A methionine on a β-strand of the target marks this site, touching both a helix and a strand of the starting 88-residue minibinder. The target is a pyridoxamine 5'-phosphate oxidase family protein from Actinomycetes.

Target sequence: MRHLATLTTLNTNGSPHVVPVGFTFDQPTLTARVITSGGSVKARNAAREGARAALCQVDGARWLTLSGQIRVLTDTEAVADAENRYARRYRIPKVNPQRVVLIMDVVKMMGRSA

Starting binder: SKEEEVEKHLKKLAKIVGTTAKDLMSKLIKGELPDVYHKLEKKGKDMILTIVVPDPDDKTGNYYRRFELDLISAEFTEDIIKKSQINI

Co-folded model of the target and the binder:
């Protein structure tokens, strides 16, 4: 079952920006990835120095929250890798020349198994 | 070695929640271990794994066993806590 998560980033004034996203998570490196358009609010929020974010996925009684520092990568190889990971979990993403990848370096993971 | 001590504690935790040390983290992330709360947190140079499960000796449903393992130092503790003390 494919599940979206919410991604919370912080606007310049400190208020939360919360939107649904797909994400992938690489356990060995504790790295989460979100693909999105580079001009989006979530991407602009992630591009600021020291940006932090959280991903929360809920599936009934099960839930998982990942939190940490977030940054933006724009290079062709990083974006292609994130697209391939996304396709393995969800579907092949449509072509988007302005796609970037948001990288979360996870410092805290928590959750409940059902 | 510290690495060997950590592995011994991971095997104990895995047995308690019904899996193997190899599969423990994957199953926690996927939510495949019934009645398990977990947290993994970087604290400075340390990495702390917390596992909380119902206390099998408690018939009231009010008490839980909490395990904390430092994956770097191998420090390992366990105690009994109330449901209200689950900070996850």
């Amino acid at each position: 079952m494919r599940h979206l998560a919410t991604l919370t980033t912080l606007n310049t004034n400190g208020s939360p920006h919360v939107v649904p996203v797909g994400f992938t998570f690489d356990q060995p490196t504790l790295t989460a990835r979100v693909i999105t358009s580079g001009g989006s609010v979530k991407a602009r929020n992630a591009a600021r120095e020291g940006a932090r974010a959280a991903l929360c996925q809920v599936d009934g009684a099960r839930w998982l929250t990942l939190s940490g520092q977030i940054r933006v990568l724009t290079d062709t190889e990083a974006v292609a890798d994130a697209e391939n990971r996304y396709a393995r979990r969800y579907r092949i993403p449509k072509v988007n020349p302005q796609r970037v990848v948001l990288i979360m370096d996870v410092v805290k993971m928590m959750g409940r198994s059902a | 070695s510290k690495e060997e001590e950590v592995e011994k504690h991971l095997k104990k935790l895995a047995k308690i929640v019904g899996t193997t040390a190899k599969d423990l983290m994957s199953k926690l992330i996927k939510g495949e271990l019934p009645d398990v709360y977990h947290k993994l947190e970087k604290k400075g140079k340390d990495m702390i794994l917390t596992i909380v499960v119902p206390d099998p000796d408690d018939k009231t449903g009010n008490y839980y066993r909490r395990f904390e393992l430092d994956l770097i130092s191998a420090e390992f503790t366990e105690d009994i806590i109330k449901k209200s003390q689950i900070n996850i």

Every structure, gain, loss and tie described here is computed, not measured. The methionine is target Met109, and the binder's first strand pairs with the strand that carries it. Swapped residues always belong to the binder, and the partners they touch to the target. Each candidate is compared with the parent sequence, the best design so far.

## Candidate 1

Lys39, in the binder's first strand, rests against target Lys108 and Met110. What would you expect p.Lys39Glu to do to binding?

Result: The prediction is stronger binding, and this becomes the parent sequence. Glu39 keeps both contacts and forms a salt bridge with Lys108. Removing repulsion between two lysines probably helps.

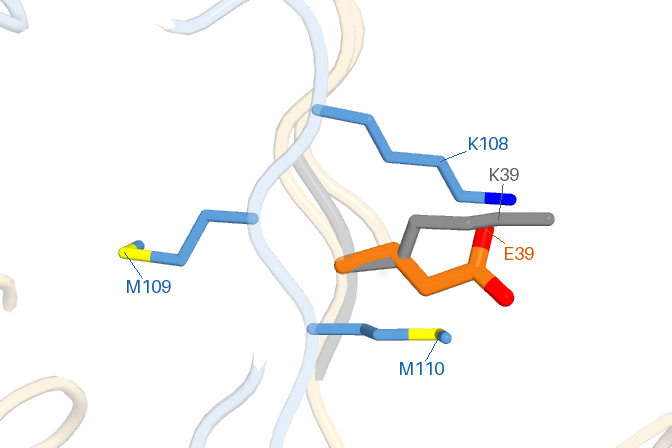
Swap p.Lys39Glu, old side chain gray and new orange, with target Lys108, Met109 and Met110 in blue. Only one of the repeated predictions is pictured each time, with dashes for its possible hydrogen bonds; the discussion ignores those that don't recur across predictions.

## Candidate 2

Binder Ile29, in the second helix, touches target Phe25, Gln27 and Met109; Glu39 pairs with Lys108, and Leu40 with Met109. Do p.Ile29Tyr, p.Glu39Gln and p.Leu40Ile make a better binder?

Result: No, a poorer one is predicted. Tyr29 trades Gln27 for Leu64, Gln39 loses the salt bridge, and Ile40 keeps leucine's contacts. The bulky tyrosine may fit less well, but no swap is isolated.

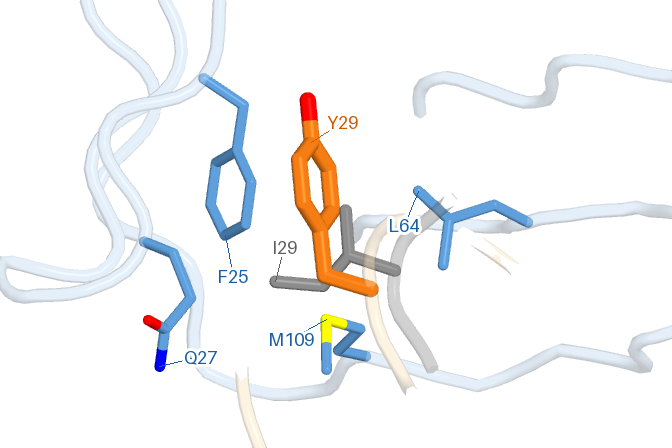
Swap p.Ile29Tyr with target Phe25, Gln27, Leu64 and Met109.

## Candidate 3

Binder Lys30 grazes target Arg62, Glu41 lies against Lys108, and Lys42 pairs backbones with Val107. How is binding affected by p.Lys30Asn, p.Glu41Lys and p.Lys42Asn?

Result: Very negatively, by prediction, and no reliable complex emerges. Lys41 might repel target Lys108, though there are no contacts to check.

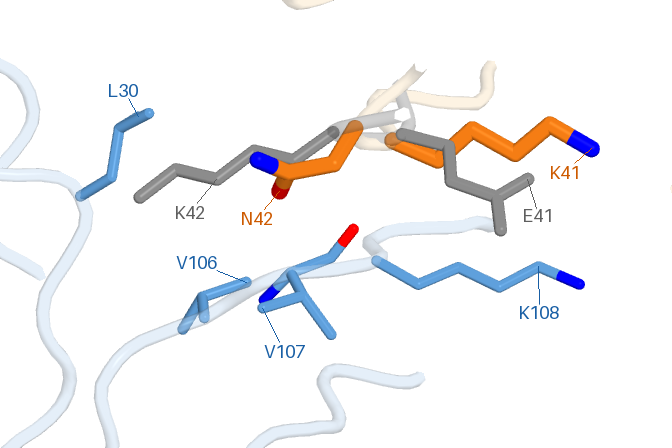
Swaps p.Lys42Asn and p.Glu41Lys near target Val107 and Lys108.

## Candidate 4

Binder His38 lies along target Met109 to Gly111, hydrogen-bonding to the glycine; loop residue Asn87 has no steady partner. Do p.His38Phe and p.Asn87Thr weaken binding?

Result: No, predicted binding strengthens, and both swaps carry forward. Phe38 loses histidine's side-chain hydrogen bond, keeps the backbone one and reaches Leu64. Thr87 finds no steady partner either, so hydrophobic packing by the ring is a plausible but unproven explanation.

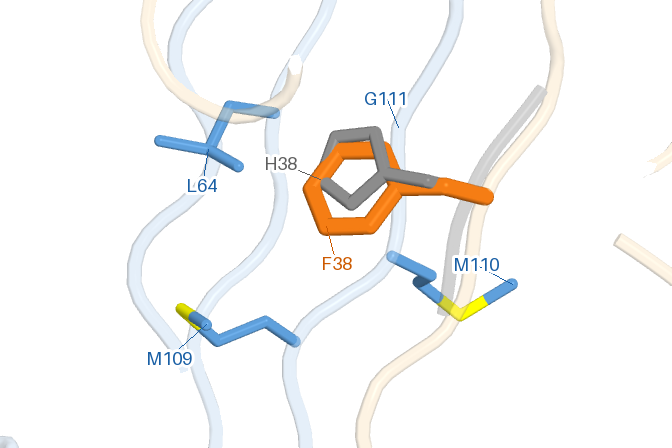
Swap p.His38Phe with target Leu64 and Met109 to Gly111.

## Candidate 5

Binder Glu39 forms the salt bridge to target Lys108, while Asp79, in the fourth strand, makes no lasting contact. Would skipping p.Glu39Met with p.Asp79Glu mean missing a better binder?

Result: No, predicted binding is about the same, so the parent sequence stays. Met39 still touches Lys108 and Met110, suggesting that the salt bridge is dispensable.

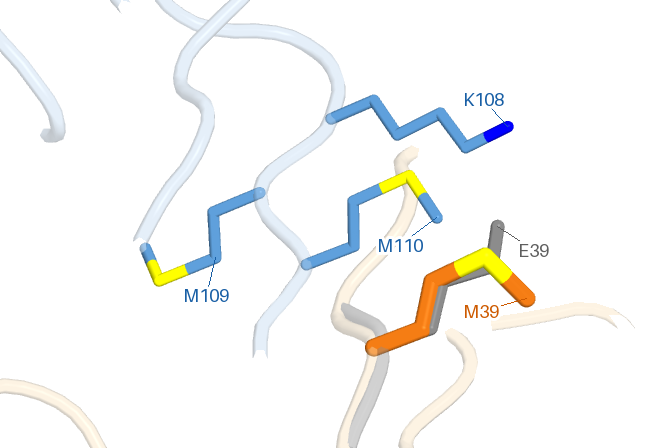
Swap p.Glu39Met with target Lys108 to Met110.

## Candidate 6

Binder Ser26, in the second helix, brushes target Gln27. Loop residue Asp35 forms a salt bridge with Arg112, which Tyr37 also touches. What should p.Ser26Thr, p.Asp35Gly and p.Tyr37Ala do to binding?

Result: They are predicted to strengthen it, and all three join the parent sequence. Thr26 hydrogen-bonds to Gln27, Ala37 still touches Arg112, and the salt bridge goes. Binder Gly31 and Glu32 gain backbone hydrogen bonds to Ser113, as does Ile88 to Arg112. Glycine may help the loop settle, though the contributions cannot be separated.

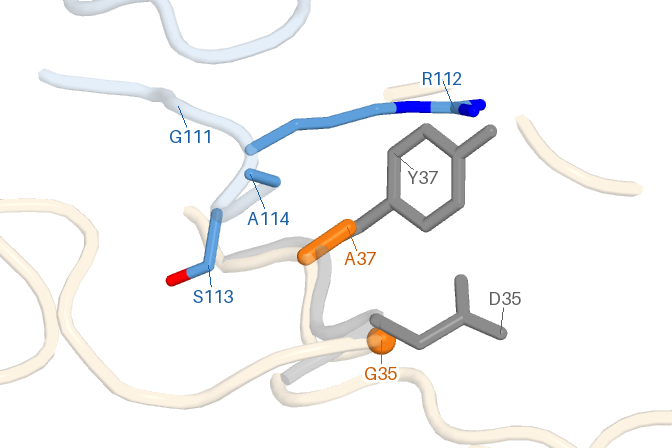
Swaps p.Tyr37Ala and p.Asp35Gly with target Gly111 to Ala114.

## Candidate 7

Binder Val36 and Phe38 pair backbones with target Ser113 and Gly111, and Glu39 meets Lys108. Is the version with p.Val36Ile, p.Phe38Tyr and p.Glu39Phe a better binder?

Result: No, it is predicted to be far poorer and cannot be placed reliably. Three enlarged side chains may crowd the paired strands.

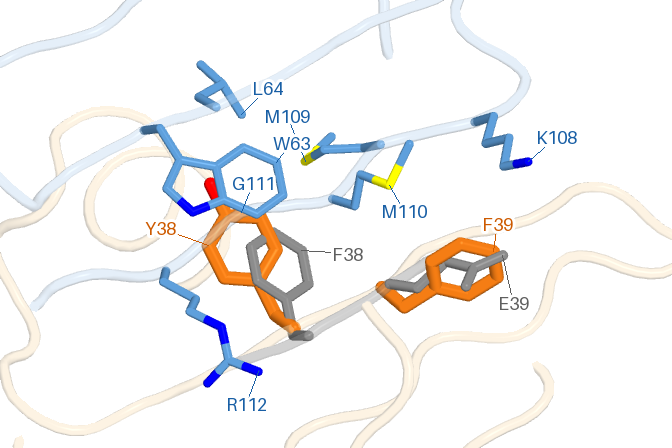
Swaps p.Phe38Tyr and p.Glu39Phe near target Leu64 and Lys108 to Arg112.

## Candidate 8

Along the binder strand, Ala37 touches target Arg112, Phe38 reaches Leu64 and Met109, and Leu40 meets Met109. How do p.Ala37Met, p.Phe38Tyr and p.Leu40Phe affect binding?

Result: Negatively, in the prediction. Met37 keeps Arg112 and Phe40 adds Leu30, while Tyr38 leaves Met109 and gains Arg112 and Ser113. Its hydroxyl may suit the hydrophobic patch poorly and shift the ring.

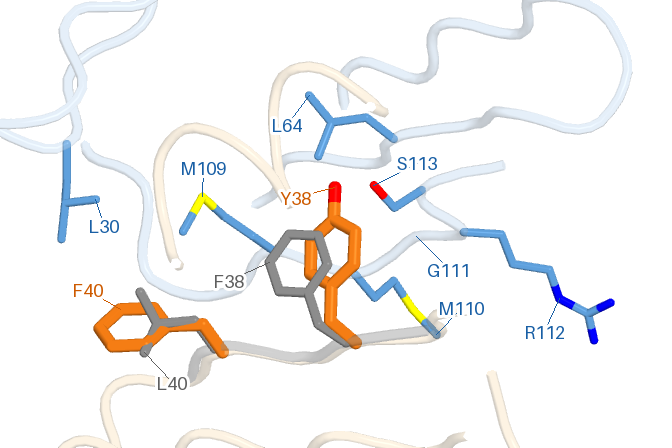
Swaps p.Phe38Tyr and p.Leu40Phe near target Leu30, Leu64 and Met109.

## Candidate 9

The backbone of binder Glu32 bonds to target Ser113, and Ala37 rests on Arg112. Do p.Glu32Gln and p.Ala37Pro make a weaker binder?

Result: Yes, much weaker as computed. Pro37 still touches Arg112, but binder positions 31, 32 and 36 lose their hydrogen bonds to Ser113. Proline's constrained backbone probably distorts the start of the strand.

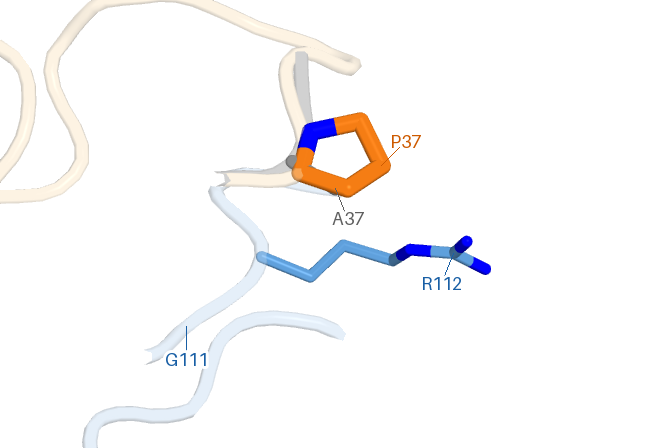
Swap p.Ala37Pro with target Gly111 and Arg112.

## Candidate 10

Binder Ala37 contacts target Arg112, and Phe38 covers Leu64 and Met109 to Gly111. Would dropping p.Ala37Tyr with p.Phe38Leu forfeit a better binder?

Result: No, predicted binding declines sharply. Tyr37 adds a hydrogen bond to Arg112, but Leu38, though still backbone-paired, packs against Met109 alone. Leucine seemingly cannot cover the surface that a flat ring does.

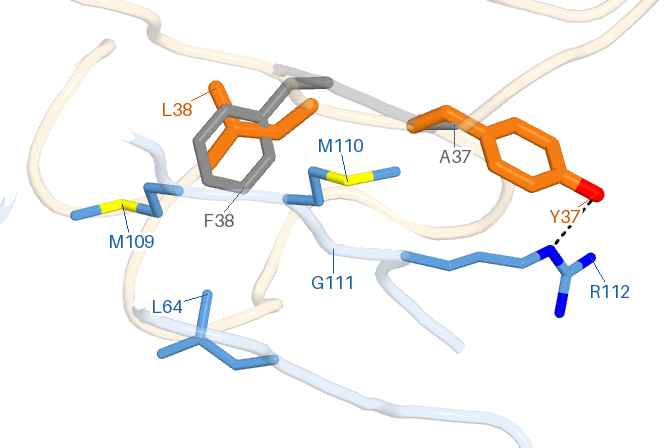
Swaps p.Phe38Leu and p.Ala37Tyr near target Leu64, Met109 and Arg112.

## Candidate 11

Binder Glu39 touches target Met110 and pairs its charge with Lys108. What would you expect from p.Glu39Met alone?

Result: Essentially no change in predicted binding, so Glu39 stays. Met39 keeps both neighbors without the salt bridge, suggesting that the earlier gain here comes largely from removing lysine's positive charge.

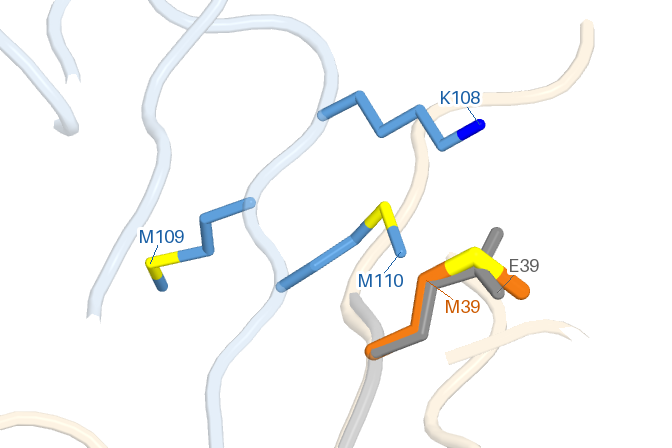
Swap p.Glu39Met beside target Lys108, Met109 and Met110.

## Candidate 12

Binder Ala37 meets target Arg112, Phe38 sits on Leu64 and Met109, and Glu41 touches Lys108. Do p.Ala37Pro, p.Phe38Lys and p.Glu41Met improve on the parent sequence?

Result: No, predicted binding is far poorer, with no trustworthy arrangement of the complex. A proline in the strand and a charge on the hydrophobic patch are both plausible causes.

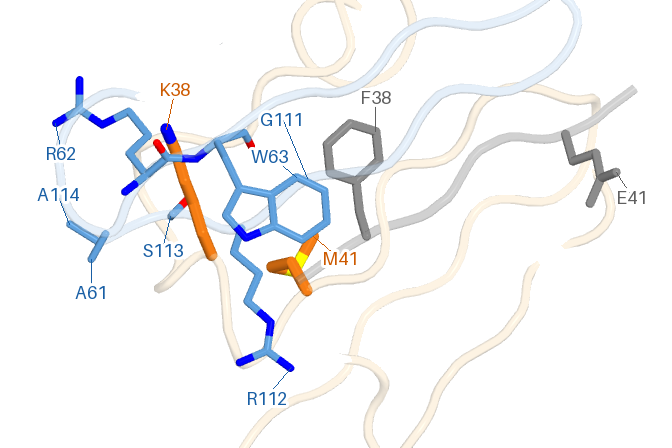
Swaps p.Phe38Lys and p.Glu41Met, overlaid on the parent's pose, with target Trp63, Gly111 and Arg112.

## Candidate 13

Binder Lys30 skims target Arg62, Leu33 bonds through its backbone to Ser113, and Phe38 spans Leu64 and Met109 to Gly111. How does binding respond to p.Lys30Ser, p.Leu33Arg and p.Phe38Ile?

Result: Very negatively, as modelled. Ser30 and Arg33 keep the old contacts, but Ile38 loses Leu64 and Met110, and binder Thr26 loses its bond to Gln27. Again the missing ring is a likely cause.

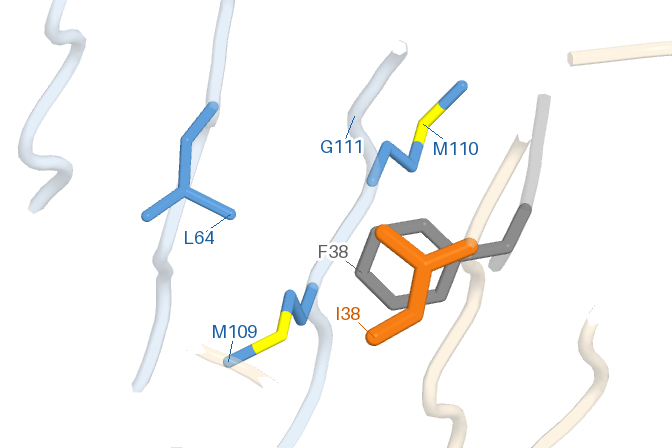
Swap p.Phe38Ile with target Leu64 and Met109 to Gly111.

## Candidate 14

Binder Lys30 just reaches target Arg62, Leu40 pairs with Met109, and Glu41 leans on Lys108. Do p.Lys30Gln, p.Leu40Phe and p.Glu41Gln weaken binding?

Result: No, predicted binding is about level, and the parent sequence stays. The contacts persist, and Phe40 adds Leu30 without evident benefit. This tolerance hints that candidate 8 suffers from its other swaps.

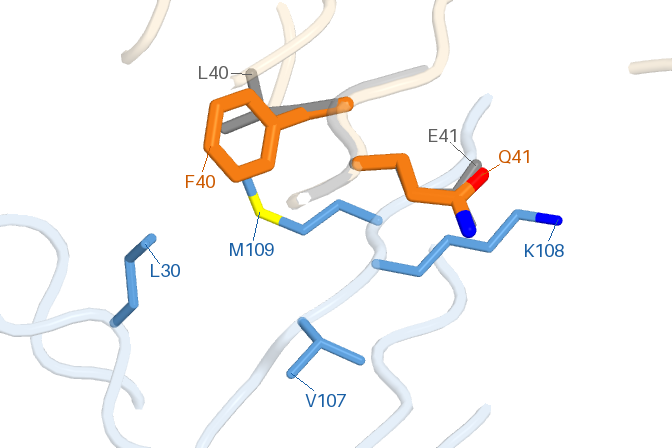
Swaps p.Leu40Phe and p.Glu41Gln near target Leu30, Lys108 and Met109.

## Candidate 15

In the binder's loops, Pro34 brushes target Ser113 and Ala114, and Thr87 now grazes Met110. Would omitting p.Pro34Glu with p.Thr87Phe mean missing a better binder?

Result: No, predicted binding declines. Both new residues make only glancing contact, while binder Gly31 and Glu32 lose their bonds to Ser113. Pro34 may hold that loop in shape.

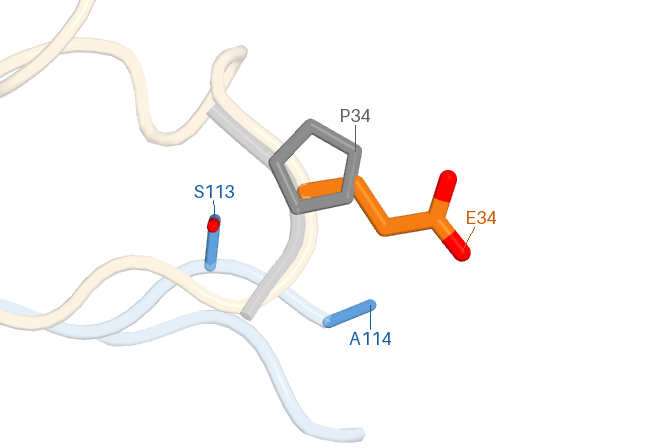
Swap p.Pro34Glu with target Ser113 and Ala114.

## Candidate 16

Binder Gly35 skims target Ser113 and Ala114, Glu39 pairs with Lys108, and terminal Ile88 touches Trp63, Met110 and Arg112. What should p.Gly35Leu, p.Glu39Phe and p.Ile88Glu do to binding?

Result: They are predicted to weaken it greatly. Phe39 loses Lys108, Glu88 merely grazes Met110, and the loop carrying Leu35 loses hydrogen bonds to Ser113. Reduced loop flexibility and a charge beside hydrophobic residues may both contribute.

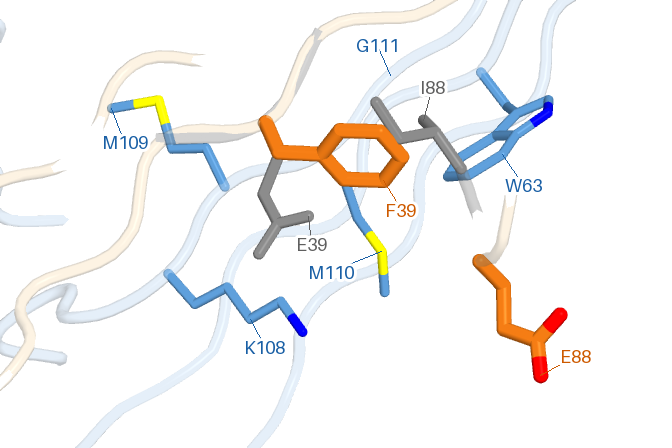
Swaps p.Ile88Glu and p.Glu39Phe near target Trp63, Lys108 and Met110.

## What this target wants

The best design is candidate 6, predicted to bind far better than the start, with a confidently modelled interface. It carries p.Ser26Thr, p.Asp35Gly, p.Tyr37Ala, p.His38Phe, p.Lys39Glu and p.Asn87Thr.

Final binder: SKEEEVEKHLKKLAKIVGTTAKDLMTKLIKGELPGVAFELEKKGKDMILTIVVPDPDDKTGNYYRRFELDLISAEFTEDIIKKSQITI

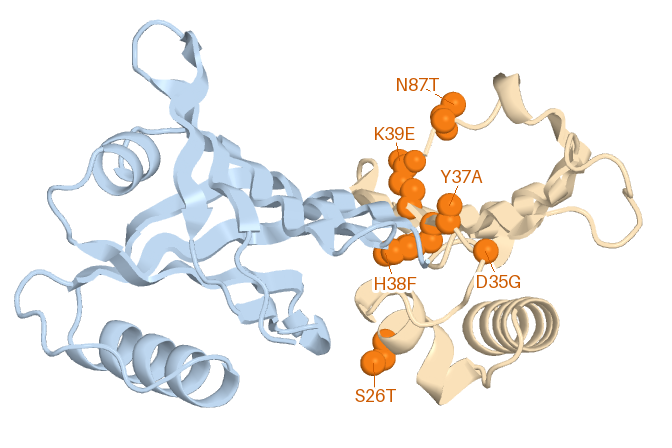
The final complex, target pale blue and binder pale orange, with changed side chains as orange spheres.

The predictions favor a binder that extends the target's sheet, pairing the backbones of binder positions 36, 38, 40 and 42 with target Ser113, Gly111, Met109 and Val107. Hydrophobic side chains flank this pairing: binder Phe38 on Leu64 and Met109, Ile29 on Phe25 and Met109, and Ile88 on Trp63 and Met110. Binder position 39 accepts glutamate or methionine, and 40 appears to accept leucine or phenylalanine. The favored design also has Thr26 bonding to target Gln27, a small Ala37, and a loop containing Pro34 and Gly35 that offers its backbone to target Ser113.

The predictions argue against lysine facing target Lys108, proline at binder position 37, a charge at 88, and every tested replacement of Phe38. Apart from lysine at 39, these warnings rest on combined swaps and remain inferences.